Fitting a helical minibinder to an Arf-GAP surface

This site mixes oily side chains with charged ones and exposed backbone, so a binder must cover hydrophobic surface without leaving polar groups stranded. The target is the Arf-GAP with coiled-coil, ANK repeat and PH domain-containing protein from Euteleosteomorpha, possibly a single domain of it. All structures and binding effects here are model predictions, not experimental findings.

The target sequence is: MTVKLDFEECLKDSPRFRAEIELVQTDVSELETRLEKLVKQCQAMLEAGRVYCQTSKSFVNGLRDLGHHCSGDKTMEECLDKFSLKLSIILEAQGEVIETTQKSVKTKLQNFVKESVRCFFI

The starting binder, 84 residues long, is: DSEIAKVFKENLKQIKKLKKAIREAKKEIKEGGSSDKKERKLARLRRMLKLTSKMARLQIFAIAMADEEEGEEAMKEFRKVMRQ

Replacements are always in the binder. Each design is made from the running best, initially the starting binder, and compared with it.

If Glu3 to Asp, Leu18 to Tyr and Leu58 to Gly go into the binder, is the complex more or less stable? Far less stable, by prediction. On the second helix, Leu58 rests against target Leu31 and Glu32, and glycine gives up that packing. On the first, Tyr18 keeps target Phe7, adds Cys10 and hydrogen-bonds to the Asp6 backbone, while position 3 stays peripheral. The binder shifts, loosening its Arg44 and Arg47 contacts. Glycine, a poor helix former, is a plausible but unisolated cause.

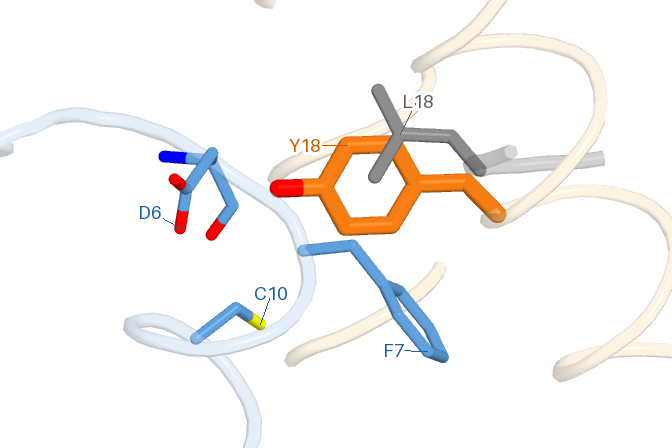
Leu18 to Tyr, with the old side chain gray, the new one orange, and target Asp6, Phe7 and Cys10 blue. Only one of the repeated predictions is pictured each time, with dashes for its possible hydrogen bonds; the text follows the consensus of the predictions, so the two can differ.

Is the design with Gln14 to Thr and Gln59 to Tyr a poorer binder than the running best? No, it is predicted to be equivalent, and is not kept. The shorter Thr14 loses a hydrogen bond to the backbone of target Phe7, and Tyr59 lets go of target Val117. Neither contact appears essential.

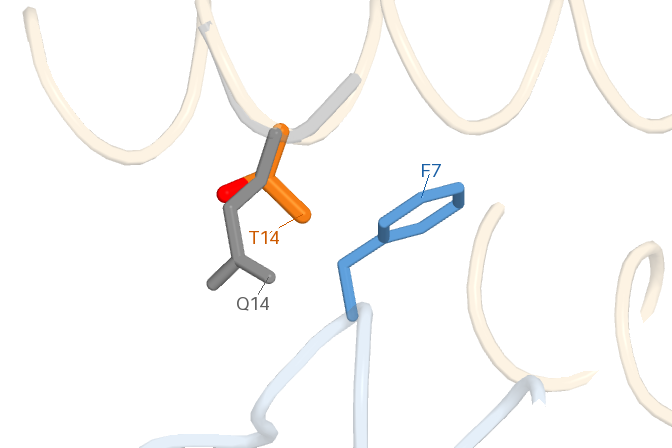
Gln14 to Thr beside target Phe7, with the old binder laid onto the new pose.

Do Glu10 to Asp, Lys41 to Glu and Ala62 to Ser reduce how well the binder holds on? Yes, the modelled hold is reduced. Asp10 gains a salt bridge to target Lys4, while positions 41 and 62 lose faint contacts. The binder shifts, its Arg44 losing target Phe17 and the Leu11 backbone and its Arg47 leaving target Ile21, which may outweigh the new charge pair.

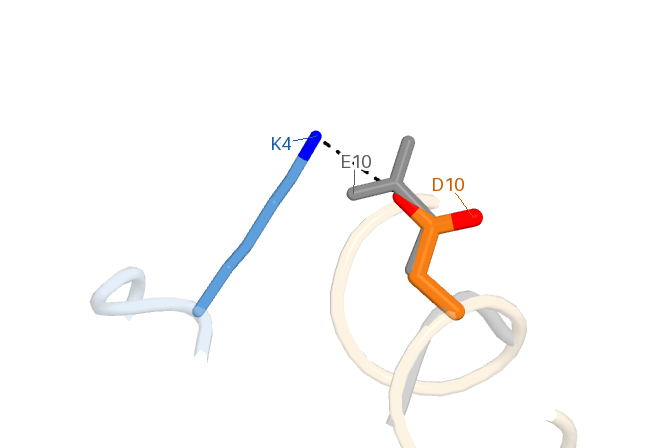
Glu10 to Asp beside target Lys4.

What's the verdict on Arg47 to Lys and Leu58 to Phe? Neutral, with predicted binding about unchanged, so neither is kept. Lys47, still long and positive, preserves the packing on target Ile21 and the salt bridge to Glu22, and adds a hydrogen bond to Gln25. Phe58 stays on target Leu31 and trades Glu32 for Leu35. Both seem to do their predecessors' jobs.

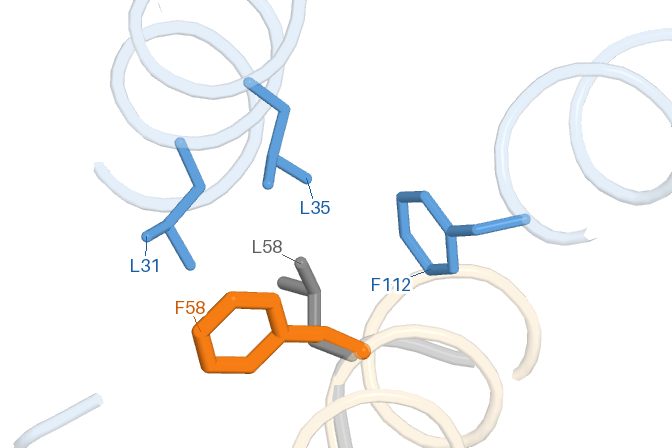
Leu58 to Phe with target Leu31, Leu35 and Phe112.

Does the design with Lys16 to Arg, Leu18 to Val and Gln59 to Arg retain less affinity? No, its computed affinity is about the same, and the running best stands. Although the binder shifts, the smaller Val18 still offers target Phe7 a hydrophobic partner. Position 16 makes no lasting contact either way, and position 59 again leaves target Val117 at no evident cost.

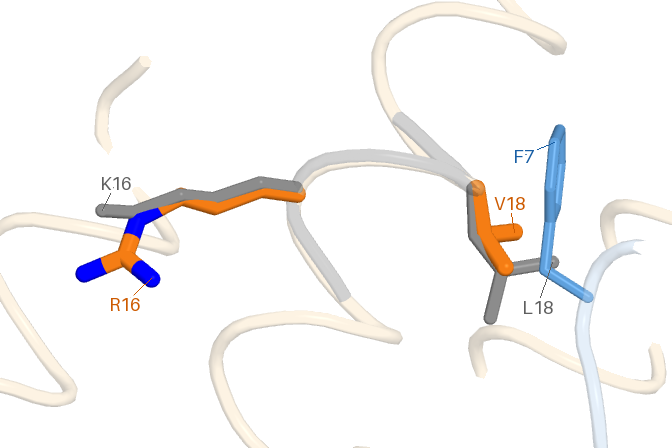
Leu18 to Val and Lys16 to Arg, with target Phe7.

Are Arg44 to Tyr, Arg47 to Leu and Leu51 to Phe together beneficial, detrimental or neutral? Strongly detrimental in the prediction, which finds no reliable placement for the binder. These second-helix arginines form salt bridges with target Asp13 and Glu22, and Leu51 lies against target Leu5, Ile21 and Gln25. Removing both charges while enlarging the leucine probably disturbs too much.

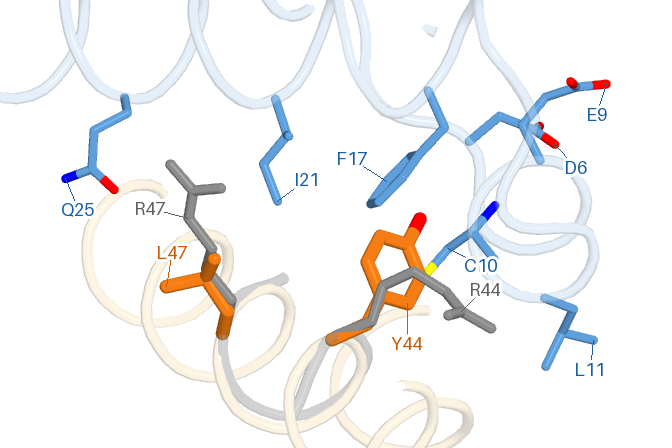
Arg44 to Tyr and Arg47 to Leu, laid onto the earlier pose near target Cys10, Leu11, Phe17 and Ile21.

With Leu51 to Phe and Leu58 to Phe, would the complex be more or less stable? Much less stable, the model says, and no trustworthy bound arrangement emerges. Both leucines normally lie against the target. Since Phe58 is tolerated alongside Lys47, suspicion falls on the ring at 51, or on the combined bulk.

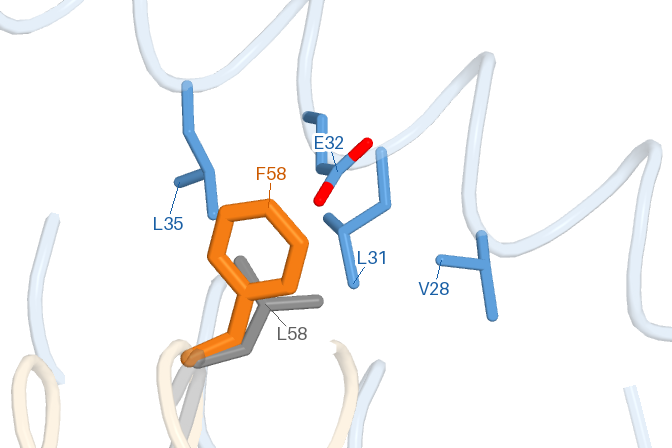
Leu58 to Phe, laid onto the earlier pose near target Val28, Leu31, Glu32 and Leu35.

Is the design with Leu51 to Phe and Ala66 to Pro a poorer binder? Yes, it is predicted to be poorer. Phe51 keeps target Leu5 but moves from Ile21 and Gln25 to Val24 and Val28, and binder Arg44 and Arg47 lose contacts. Pro66, like the alanine, only grazes target Gln110. The ring may unsettle the arginines, though proline could also strain the helix end.

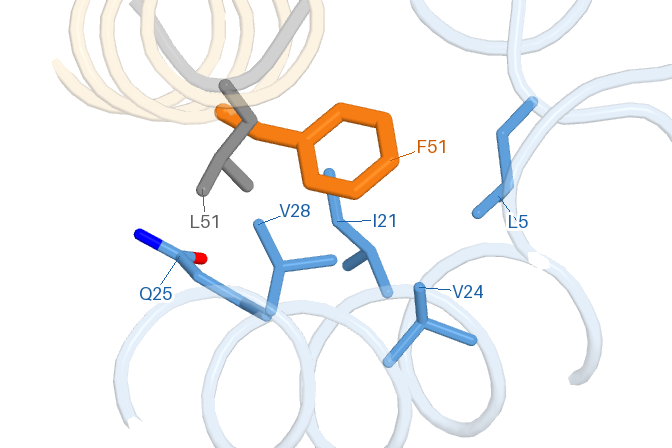
Leu51 to Phe among target Leu5, Ile21, Val24, Gln25 and Val28.

Do Gln14 to Glu, Arg47 to Ser and Ala66 to Leu loosen the binder's hold? Yes, the expected hold is greatly reduced, and the new contacts cannot be read with confidence. Serine is too short to copy Arg47's packing on target Ile21 and has no charge for Glu22. That may matter most, although Glu14 also cannot donate glutamine's hydrogen bond, and Leu66 adds bulk near target Gln110.

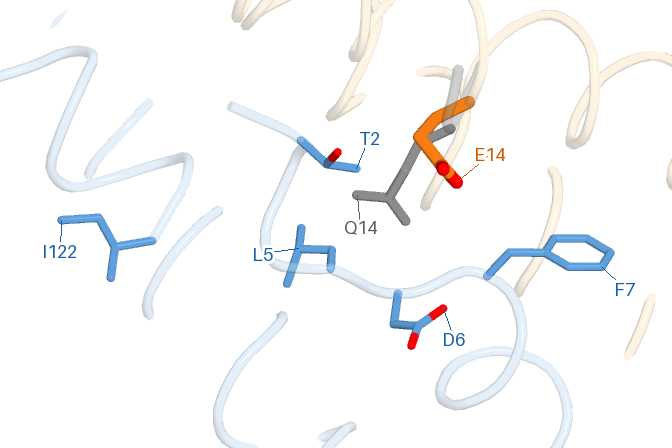
Gln14 to Glu near target Leu5, Asp6 and Phe7.

What's the verdict on Arg44 to Tyr and Leu58 to Arg? Very unfavourable, with far weaker predicted binding and no dependable placement. Arg44 normally hydrogen-bonds to the backbone of target Cys10 and Leu11, pairs with Asp13 and leans on Phe17, a combination tyrosine is unlikely to reproduce. Arg58 also puts a charge where leucine meets the target's oily Leu31. Either could be costly.

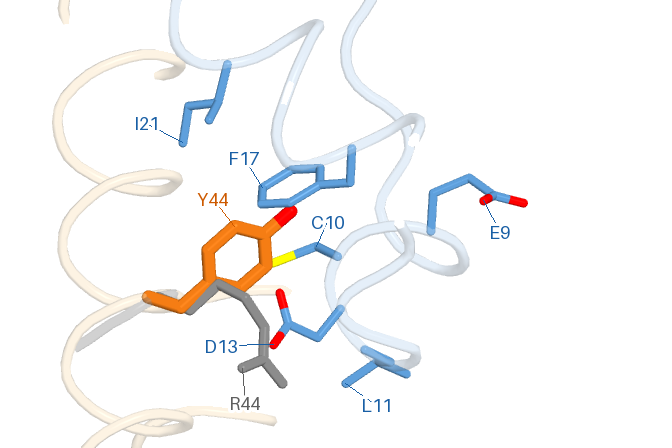
Arg44 to Tyr, laid onto the earlier pose near target Cys10, Leu11, Asp13 and Phe17.

Does the design with Arg44 to Tyr and Arg47 to Gln retain less affinity? Yes, far less by computation, and its position on the target is uncertain. Both new side chains can hydrogen-bond, but neither can replace the salt bridges to target Asp13 and Glu22. Polarity alone seems insufficient for this acidic stretch.

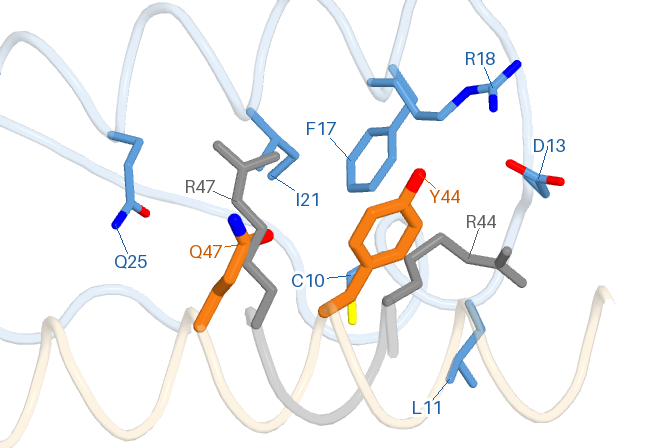
Arg44 to Tyr and Arg47 to Gln near target Asp13, Phe17, Ile21 and Gln25.

Which label fits Arg44 to His with Met55 to Gln: beneficial, detrimental or neutral? Detrimental, as modelled. His44 still touches target Phe17 and hydrogen-bonds to Asp13, but lacks arginine's salt bridge and backbone bonds. The more polar Gln55 moves from target Val24 to Val28. Binder Arg40 picks up a salt bridge to target Asp13, apparently without making up the difference.

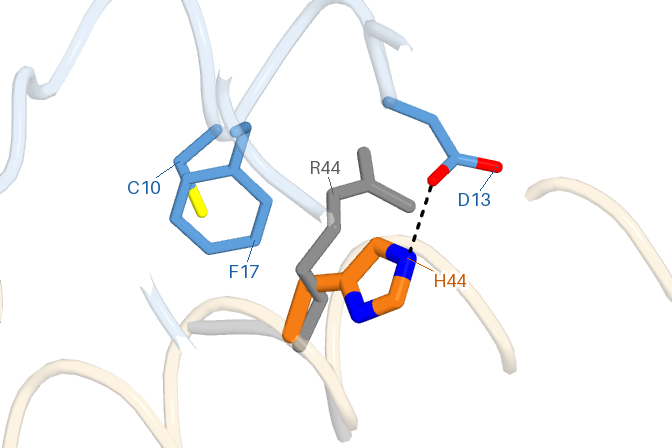
Arg44 to His with target Cys10, Asp13 and Phe17.

If Ile4 to Trp and Leu45 to Phe go in, is the complex more or less stable? About equally stable in the model, so the starting binder remains the running best. Both rings turn glancing contacts into packing, Trp4 on target Lys114 and Val117, and Phe45 on target Cys10 and Leu11. Binder Arg44 loses its bond to the target Leu11 backbone, perhaps cancelling the gain.

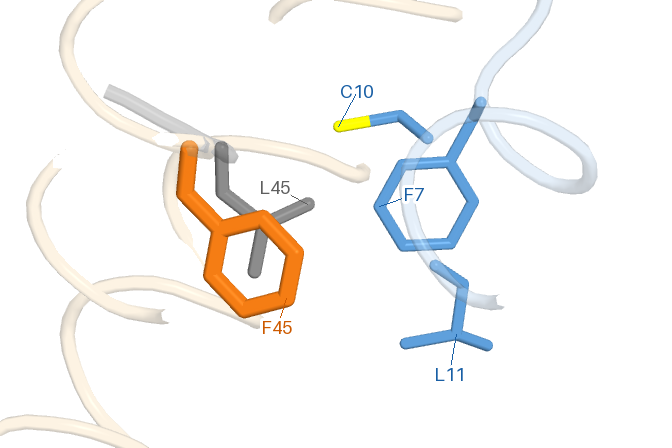
Leu45 to Phe beside target Phe7, Cys10 and Leu11.

Is the design with Lys50 to Arg, Arg57 to Leu and Leu58 to Phe a poorer binder? No, it is predicted to be better, and becomes the running best. Second-helix positions 50 and 57, previously without steady partners, now engage the target's C-terminal stretch, Arg50 at Ile122 and Leu57 at Phe112 and Glu115. Phe58 keeps target Leu31 and Glu32 and adds Met1 and Phe112. Hydrophobic cover for target Phe112 may explain the gain, but Phe58 occurs in earlier designs without improvement, so the credit belongs to the set.

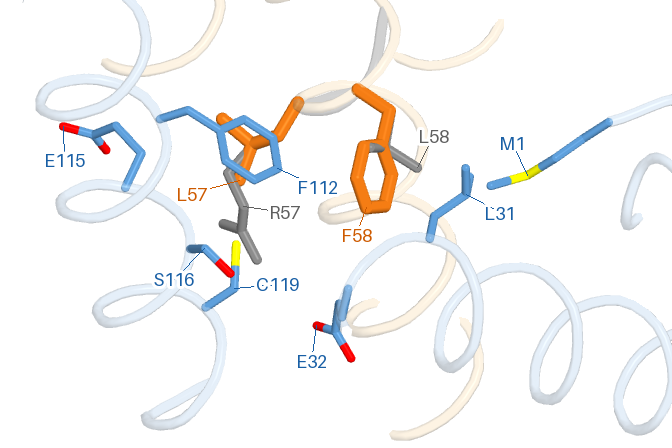
Leu58 to Phe and Arg57 to Leu with target Met1, Leu31, Glu32, Phe112 and Glu115.

Do Asp1 to Ser, Lys38 to Arg and Glu70 to Leu reduce the hold on the target? No, the predicted hold is essentially unaffected, and they are not carried forward. These positions, at the N-terminus and on the second and third helices, have no lasting target contact before or after. Binder Phe58 loses target Met1 with no apparent penalty.

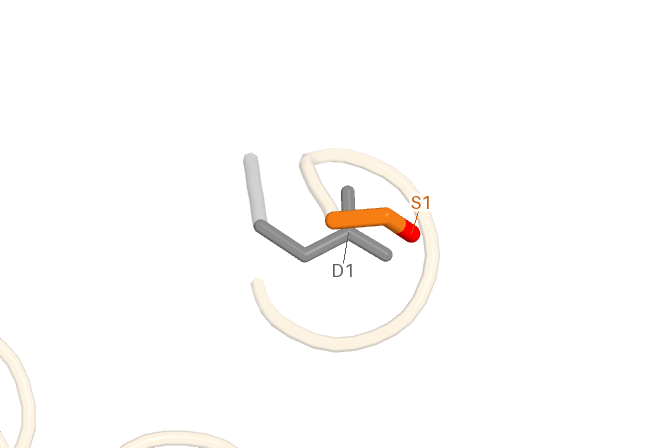
Asp1 to Ser, with no target residue close enough to draw.

What's the verdict on Phe61 to Leu and Met65 to Phe? Favourable: predicted binding improves, and both are kept. Near the end of the second helix, Leu61 retains target Leu109 and Phe112 and adds Lys108, while Phe65 retains target Lys108 and adds Val105. Binder Leu57 also reaches target Ser116, and binder Phe58 target Leu35, though some contact with target Met1 and Ile122 goes. Moving the ring one turn along may let the helices fit more closely, but neither replacement is tested alone.

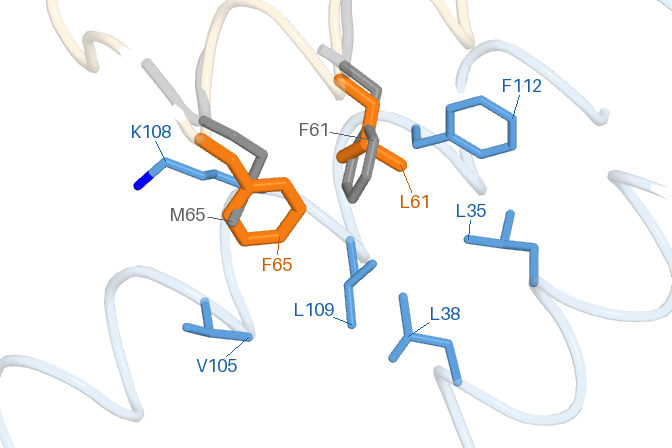
Phe61 to Leu and Met65 to Phe with target Leu35, Val105, Lys108, Leu109 and Phe112.

The overall best carries Lys50 to Arg, Arg57 to Leu, Leu58 to Phe, Phe61 to Leu and Met65 to Phe. It is predicted to bind far better than the start, with a confidently modelled interface.

Its sequence is: DSEIAKVFKENLKQIKKLKKAIREAKKEIKEGGSSDKKERKLARLRRMLRLTSKMALFQILAIAFADEEEGEEAMKEFRKVMRQ

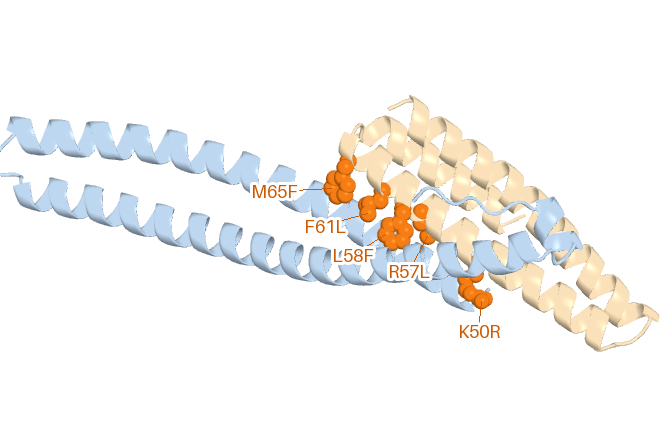
The final complex, with the target pale blue, the binder pale orange and the changed side chains as orange spheres.

What does this target want from a binder? The predictions favour a second helix with positive charge at one end of its contact face and hydrophobic side chains beyond. They favour arginine at 44, for target Asp13 and the nearby backbone, and arginine or lysine at 47, for target Ile21 and Glu22. Binder Met48 and Leu51 pack the middle, Lys54 pairs with target Glu32, and leucine or valine at 18 covers target Phe7. The gains come with binder Arg50, Leu57, Phe58, Leu61 and Phe65, which together engage the target from Val105 to Ile122, especially Phe112.

The predictions disfavour designs that remove the charge at 44 or 47, put phenylalanine at 51, or put glycine or arginine at 58, although each of these is seen only alongside other replacements. Extra bulk at the rim and changes away from the interface bring little predicted benefit.